Target: cupin domain-containing protein from Bacteria (the sequence may be one domain of it): MATAKPTDEKFIIRQLKDLAEARSTCGFRRALFTREDSDRISMSILRIDNSQKHWHNETHEIYYVLDGEGSLELDDDEVPLSPGVAVLVKPGVRHSAKGEVTVLIVGAPPFSQEDIFIEEK
Starting binder, a nanobody numbered straight along its chain: QVQLVESGGGLVQPGGRLRLSCAASGFIFKIGVMQWYRQSPGTERELVAAIIIGDGRTDYGDSVKGRFTISRDNAKTTVYLEMNSLKPEDTATYYCSAFIGEINYWGRGTQVTVSS

Co-folded model of the target and the binder:
């Protein structure tokens, strides 16, 4: 999909309680800010449900654990997730998440369908 | 651009069957979640069924479990909803949705009416 120009609004305010959860590849997501809002950064709340291992070649991704317990696989490493843990995933790092955990995710730039890669098998 | 086109809706008697189709284009049909939602007038849109394209896992709303089946044909980039044992309560507009790159894309919807 060609990149649509984001809104001209100077600031945008949203509350999590106003957002509907939607099924995603990684679990159930409430999108606070998306590519429609900014071409530089995105943010969402994700309730993890056994995500598919994937990577990005452009987007830097932050996980910040809000609640619960789980783990994040990063290439050949596995990192425990618990409230307060923050993880920066740089481009090229294969990652997937497991457990009963809710995370805040920031993407810079926002994810695009052309920048999501999965292992064939 | 992502495009989703639903078809297969119509009028059917209680106990009947329908098959909805959602033809998808404009994205890589290997990554994402394809979903069916429905909405009746005066109600909130509710999840009916979902399929994770990459690994084939499925989810269903409680009211349709055992009666509806979501499936896909990757070669045709199409997702189906097989609807059996239809009830008047299943009457709604059914929407195809794709969740890709943190964005939900929606089709125009197709009407299903279950009435004698």
């Amino acid at each position: 999909m060609a990149t649509a120009k984001p809104t001209d609004e100077k600031f945008i305010i949203r509350q999590l309680k106003d957002l509907a959860e939607a099924r995603s590849t990684c679990g159930f997501r409430r999108a606070l800010f998306t590519r429609e809002d900014s071409d530089r950064i995105s943010m969402s709340i994700l309730r993890i449900d056994n995500s598919q291992k994937h990577w990005h070649n452009e987007t830097h991704e932050i996980y910040y654990v809000l609640d619960g317990e789980g783990s994040l696989e990063l290439d050949d490493d596995e990192v425990p997730l618990s409230p307060g843990v923050a993880v920066l995933v740089k481009p090229g790092v294969r990652h997937s998440a497991k457990g009963e955990v809710t995370v805040l995710i920031v993407g810079a730039p926002p994810f695009s369908q052309e920048d999501i890669f999965i292992e064939e098998k | 651009q992502v495009q989703l086109v639903e078809s297969g809706g119509g009028l059917v008697q209680p106990g009947g069957r329908l098959r909805l189709s959602c033809a998808a284009s404009g994205f890589i049909f290997k990554i994402g979640v394809m979903q069916w939602y429905r909405q009746s007038p005066g109600t909130e849109r509710e999840l009916v069924a979902a399929i994770i394209i990459g690994d084939g896992r499925t989810d269903y709303g409680d009211s349709v479990k055992g009666r509806f089946t979501i499936s896909r044909d990757n070669a045709k980039t199409t997702v189906y909803l097989e609807m059996n044992s239809l009830k008047p309560e299943d009457t709604a507009t059914y929407y195809c949705s794709a969740f890709i790159g943190e964005i939900n894309y929606w089709g125009r919807g197709t009407q299903v009416t279950v009435s004698s």

Every structure and every binding outcome described here came from a structure prediction model; nothing was measured.

The first round carried two mutations in the binder's third binding loop (CDR3): F to Q at position 99 and I to P at position 103. Scoring the pair suggested poorer binding to the target, so neither was kept. In the starting design, F99 had sat against target R23, S24 and R29, while I103 only grazed target R35 and E36. The model gave no trustworthy placement for Q99 or P103, so the contacts could not say which mutation did the harm.

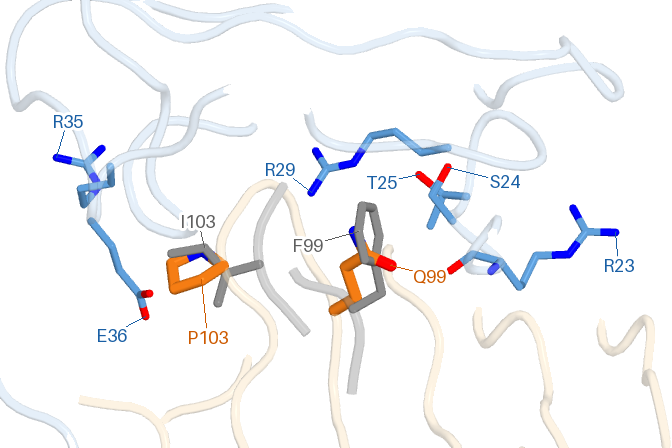
Close-up of F99Q and I103P, with the old side chains in gray, the new ones in orange and target residues including R23, S24, R29, R35 and E36 in blue. Here and below, any dashes link polar atoms that lie close in one sampled model; the text counts only contacts that most of the models share.

The next round, again from the starting design, paired K to N at position 30, in CDR1, with E to D at position 102, in CDR3. This binder was predicted to bind the target more tightly, and it became the best design so far. K30 had no steady partner, and N30 only brushed target I118. E102 had lain against target R29 and F111 and hydrogen-bonded to S42; D102 instead formed a salt bridge with R29 and touched T34. That charge pairing probably helped, though the mutations were not separated and binder Q35 lost a hydrogen bond to the backbone of target R23.

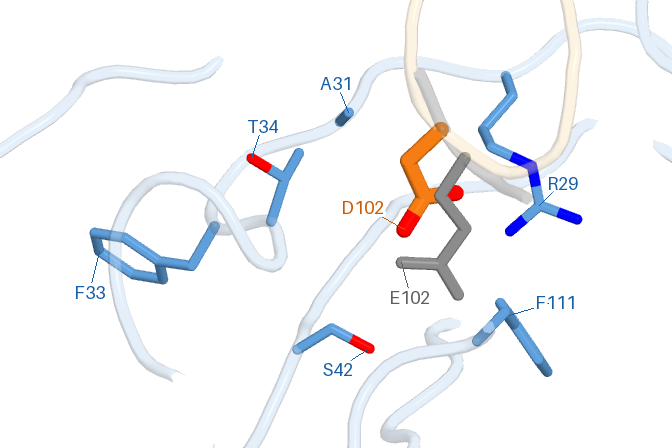
Close-up of E102D, with target residues including R29, T34, S42 and F111.

F to L at position 27, in CDR1, came next. Relative to the best design so far, the predicted affinity was lowered, and F27 stayed. Both side chains made only slight contact with target Q113. Nearby, binder G26 gained a backbone hydrogen bond to Q113, I28 reached E114 and I100 settled on Q113, while R57 lost its contact with N50. On balance these changes did not explain the drop.

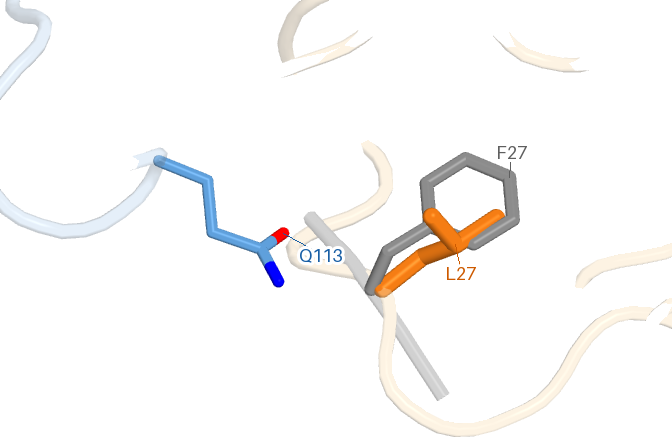
Close-up of F27L, with target residue Q113.

The following round changed Q to R at position 35, at the inner end of CDR1. What it produced, in the model, was much weaker binding, and Q35 was retained. Q35 had lightly touched target R23, and the model could not place R35 with confidence. A likely reason is charge: arginine brought a second positive group towards R23.

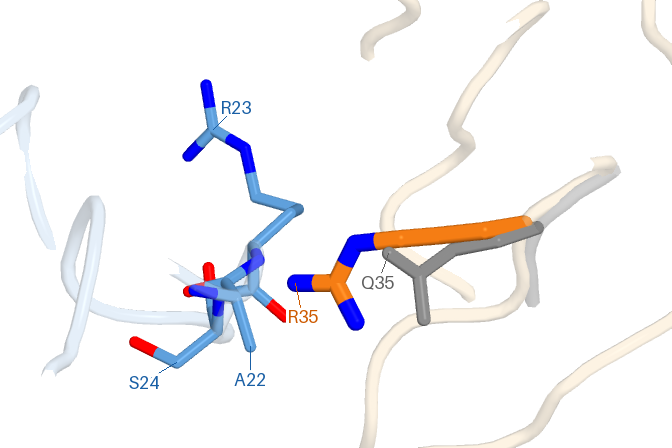
Close-up of Q35R, the variant laid onto the earlier design's pose, with target residues A22, R23 and S24.

N to F at position 104, in CDR3, was tried alone. The model output showed improved binding to the target, and F104 was carried forward in the best design so far. N104 had only skimmed target A22, whereas F104 rested firmly against it. Binder R57 lost its contact with target N50 in exchange. The larger, nonpolar ring plausibly suited the alanine better than a small polar amide.

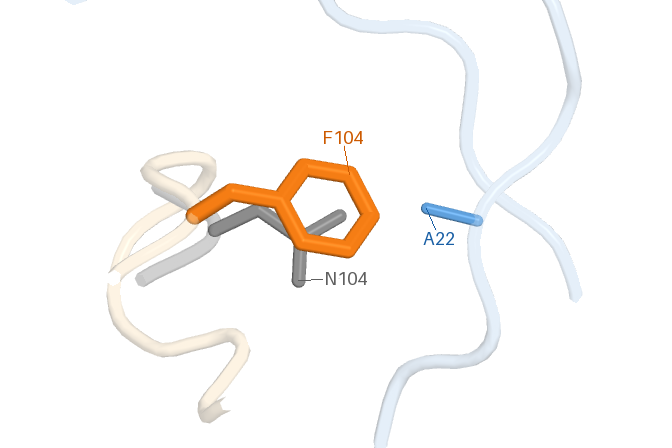
Close-up of N104F, with target residue A22.

Another round combined G to S at position 54, in CDR2, with D to L at position 102, in CDR3. The predicted verdict was a large loss, and both were dropped. G54 had made marginal contact with target Q52; D102 had held a salt bridge with target R29 and touched A31. Neither new side chain was placed reliably. Leucine cannot pair with R29's charge, which may have contributed, but S54 was present too.

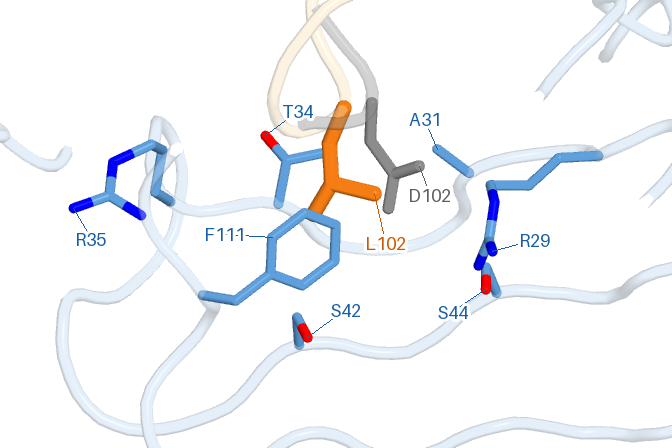
Close-up of D102L, the variant laid onto the earlier design's pose, with target residues including R29, A31, T34 and R35.

The next pair was G to Q at position 32, in CDR1, and F to E at position 99, in CDR3. Scoring suggested far better binding to the target, and both entered the best design so far. G32 had no steady partner; Q32 lay against target T25 and I116. F99 had packed on target A22, R23 and S24, while E99 contacted S24, hydrogen-bonded to it and to the backbone of T25, and formed a salt bridge with R29. The predicted pose also shifted, with binder F27 and F29 now making backbone hydrogen bonds to target Q113. A negative charge facing R29 is a sensible explanation, but Q32 may share the credit.

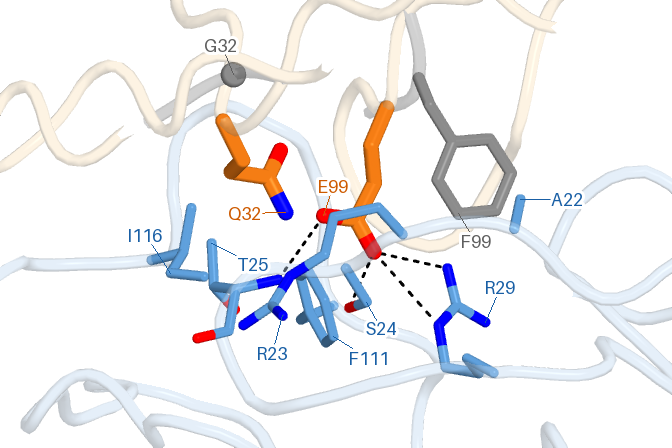
Close-up of F99E and G32Q, with target residues including S24, T25, R29 and I116.

I to V at position 103, in CDR3, followed. This binder was predicted to bind the target about as tightly as the best design so far, so I103 stayed. I103 had rested on target T34, R35 and E36; V103 kept R35 and E36 but let go of T34. The two side chains are both nonpolar and similar in size, which probably explains the small effect.

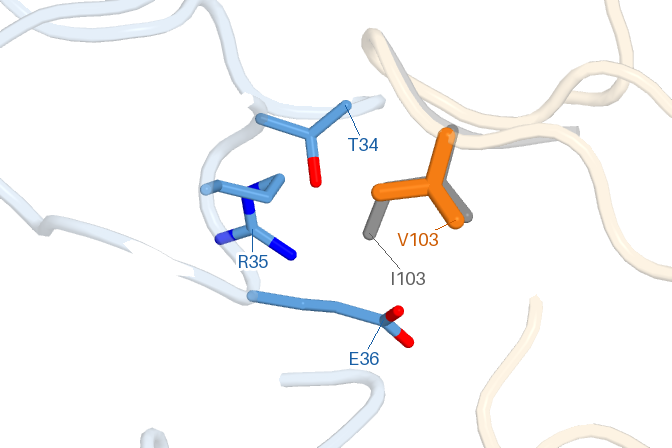
Close-up of I103V, with target residues T34, R35 and E36.

One round joined R to P at position 57, in CDR2, with F to L at position 104, in CDR3. Relative to the best design so far, predicted affinity was lowered, and neither was adopted. R57 had touched target N50 and hydrogen-bonded to its backbone; P57 lost that bond but contacted N50 and Q52. F104 had covered target A22, R23, S24 and R29, and L104 reached only A22 and R29. The smaller side chain's reduced coverage may have mattered, but the two effects could not be divided.

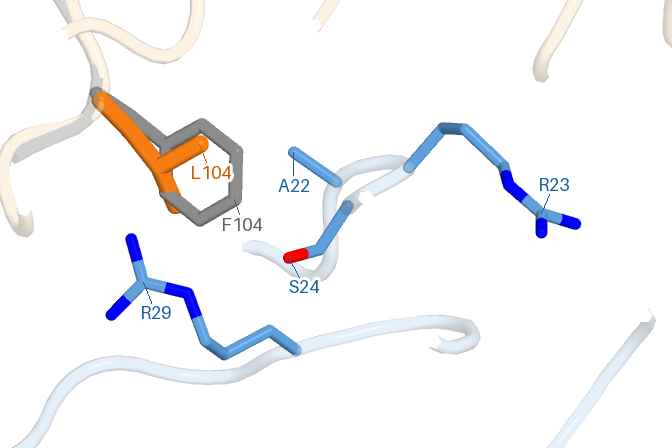
Close-up of F104L, with target residues A22, R23, S24 and R29.

V to A at position 33, in CDR1, was tested by itself. What it produced, by prediction, was weaker binding, so V33 remained. V33 had packed against target R23, S24 and T25, while A33 held only R23. Binder Y37 also lost a hydrogen bond to the backbone of R23, and F104 lost S24. The simplest inference is that alanine was too small to fill the space valine had covered.

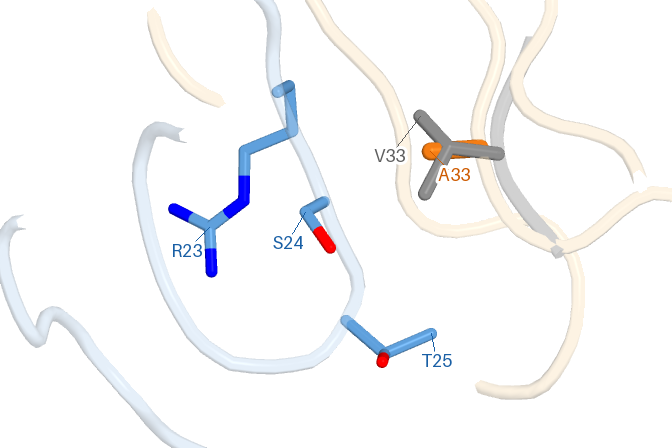
Close-up of V33A, with target residues R23, S24 and T25.

Then came Q to N at position 32, in CDR1, together with E to Q at position 99, in CDR3. The model output indicated impaired binding, and the best design so far was unchanged. N32 kept target T25 but lost I116. Q99 still touched S24 and hydrogen-bonded to the backbone of T25, but the side-chain bond to S24 and the salt bridge with R29 were gone. Losing the negative charge probably hurt, with the shorter N32 a possible partner in the loss.

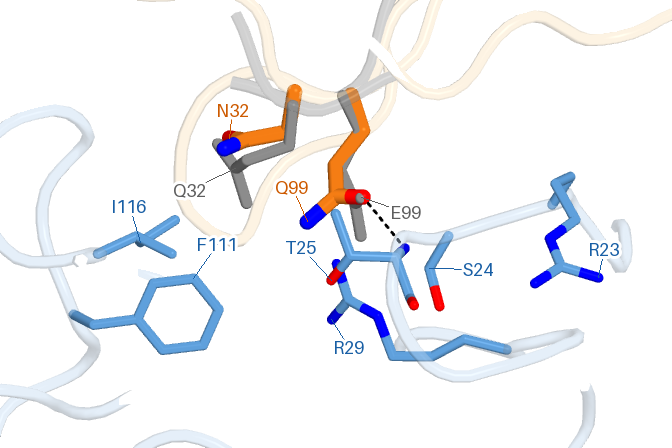
Close-up of E99Q and Q32N, with target residues including S24, T25, R29 and I116.

The next round set I to L at position 28, in CDR1, beside E to R at position 99, in CDR3. The predicted verdict was a large loss, and neither was kept. I28 had merely grazed target Q113, whereas E99 had bonded with S24, T25 and R29. No dependable placement emerged for L28 or R99. Arginine would set like charge against target R29, a likely cause, although L28 was not tested separately.

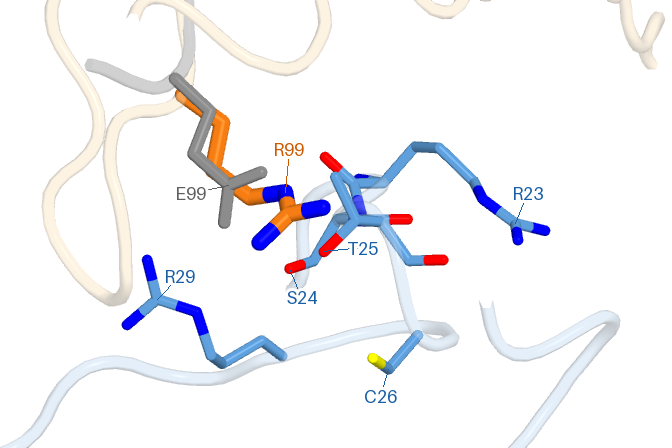
Close-up of E99R, the variant laid onto the earlier design's pose, with target residues including S24, T25 and R29.

D to Q at position 59, in CDR2, was joined by G to T at position 101, in CDR3. Scoring suggested poorer binding to the target, and both were left out. D59 had formed a salt bridge with target R23 while lying near like-charged D49; Q59 kept only a hydrogen bond to R23 and touched F28. G101 had made faint contacts, and T101 gained fuller ones with R35, F111, S112, Q113 and I116. Meanwhile binder F27 and N30 lost backbone hydrogen bonds to Q113, which may have outweighed those gains.

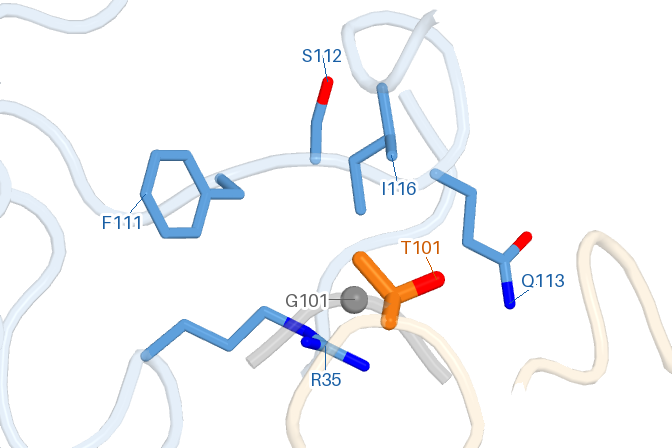
Close-up of G101T, with target residues R35, F111, S112, Q113 and I116.

F to W at position 27, in CDR1, was paired with G to Q at position 101, in CDR3. This binder was predicted to bind the target far more loosely, and it was set aside. F27 had made a backbone hydrogen bond to target Q113; W27 packed on Q113 without it. Q101 lay against F111. Binder F29 lost its backbone hydrogen bond to Q113 and its contacts with Q113 and E114, so the bulkier side chains may have disturbed CDR1's hold.

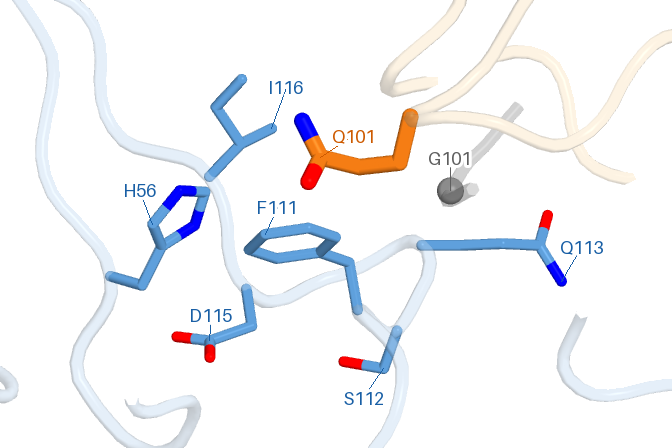
Close-up of G101Q, with target residues including F111, S112, Q113 and I116.

Another pairing was Q to A at position 35, in CDR1, and G to Y at position 101, in CDR3. Relative to the best design so far, predicted affinity was greatly lowered, and neither advanced. Q35 had touched target R23 and hydrogen-bonded to its backbone; A35 had no steady partner. Y101 reached target C26, H54 and I116, and the pose shifted. D102 gained a salt bridge with target R29, but that did not rescue the design. Alanine's lack of a polar group and tyrosine's bulk are both plausible causes.

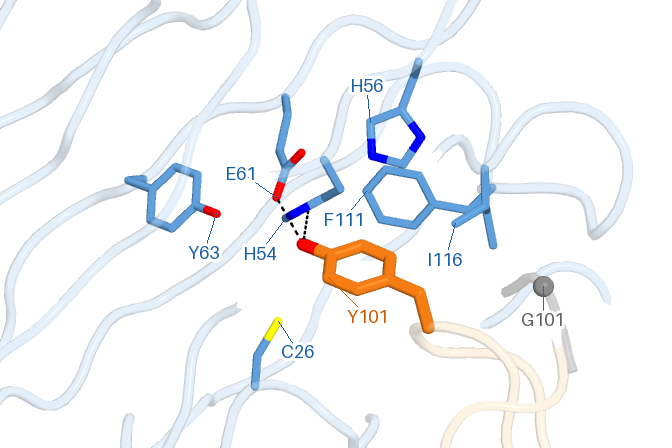
Close-up of G101Y, the old binder laid onto the new pose, with target residues including C26, H54 and I116.

R to Y at position 57, in CDR2, was examined alone. What it produced was essentially unaltered predicted binding, so R57 stayed. R57 had touched target N50 and hydrogen-bonded to its backbone, but sat near like-charged R23. Y57 kept the contact with N50 without the bond. Relief from the charge clash may have offset that loss.

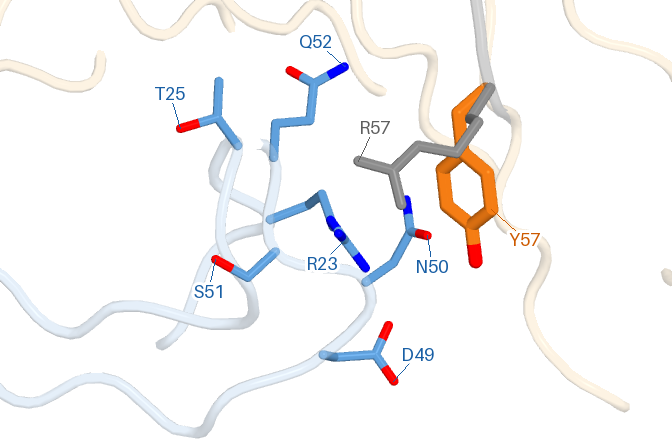
Close-up of R57Y, with target residues including R23, N50 and Q52.

G to A at position 101, in CDR3, was also tried alone. The model output showed strongly impaired binding, and G101 was retained. A101 packed on target Q113 and made a backbone hydrogen bond to R35. Against that, binder N30 lost its backbone bond to Q113, and D102 lost T34 and its bond to the backbone of R35. Even a small added side chain seemed poorly tolerated here.

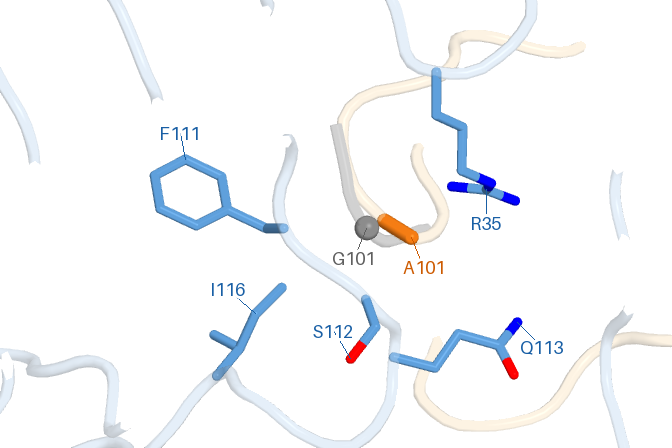
Close-up of G101A, with target residues R35, F111, S112, Q113 and I116.

G to R at position 54, in CDR2, followed. The predicted verdict was neutral, so G54 stayed. G54 had barely met target Q52; R54 packed on I118 and formed a salt bridge with E120. Binder Y37 lost a hydrogen bond to the backbone of target R23, which may have cancelled the benefit.

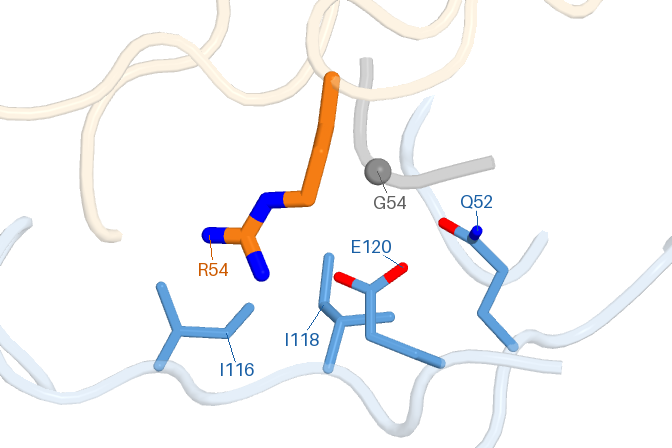
Close-up of G54R, with target residues Q52, I116, I118 and E120.

F to Y at position 29, in CDR1, was combined with G to R at position 101, in CDR3. Scoring suggested poorer binding to the target, and neither was accepted. F29 had contacted target Q113 and E114 and made a backbone hydrogen bond to Q113; Y29 had no steady partner. R101 packed on Q113 but sat near like-charged R35, a possible source of repulsion. Binder Q32 also lost T25 and I116.

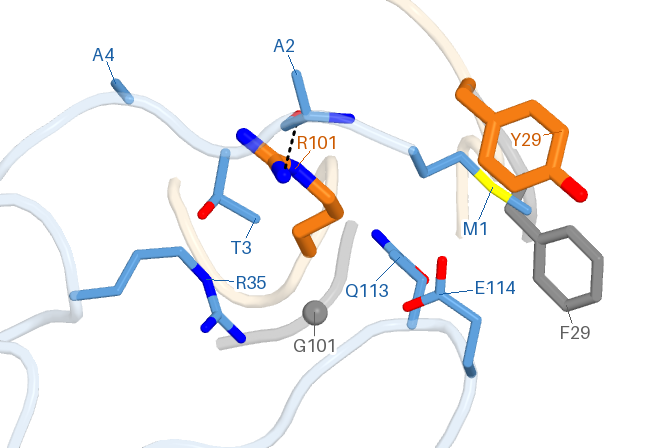
Close-up of G101R and F29Y, with target residues including R35, Q113 and E114.

The overall best was therefore the design carrying K30N, E102D, N104F, G32Q and F99E, predicted to bind far better than the starting nanobody: QVQLVESGGGLVQPGGRLRLSCAASGFIFNIQVMQWYRQSPGTERELVAAIIIGDGRTDYGDSVKGRFTISRDNAKTTVYLEMNSLKPEDTATYYCSAEIGDIFYWGRGTQVTVSS

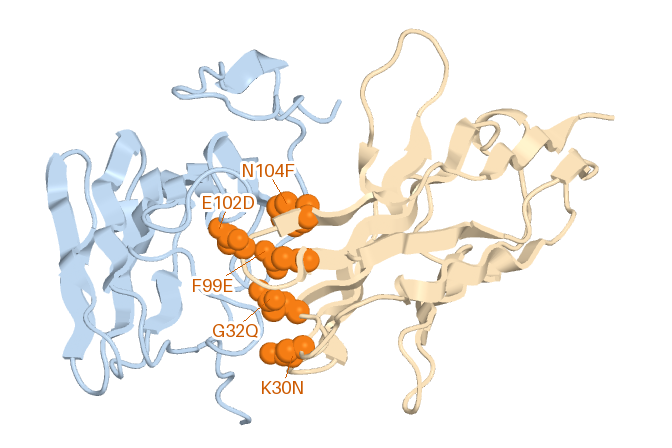
The whole final complex, with the target in pale blue, the binder in pale orange and the side chains that differ from the start as orange spheres.

For this target, the predictions favor a binder that answers the positive charge of R23 and R29. Position 99 appears to want glutamate: glutamine and arginine both came with losses, though always alongside another mutation. Position 102 favors aspartate, and leucine there accompanied a large loss. Position 59 probably benefits from aspartate facing R23. Position 35 favors a neutral, polar glutamine; arginine alone was strongly unfavorable, and alanine also fared badly in a pair.

Nonpolar coverage matters beside those charges. Position 104 favors phenylalanine over asparagine, and probably over leucine. Position 33 needs at least valine's size, while position 103 accepts isoleucine or valine. In CDR1, phenylalanine at 27 is favored over leucine, phenylalanine at 29 is worth keeping, and glutamine at 32 looks useful, though its own share is unproven.

Glycine at position 101 is the clearest thing to protect: alanine alone was costly, and every larger replacement came with a loss. Positions 54 and 57 are more forgiving, since arginine at 54 and tyrosine at 57 changed little. Above all, the predictions advise against adding positive charge near R23 or R29, and against counting new contacts as gains when they cost CDR1 its hold on Q113.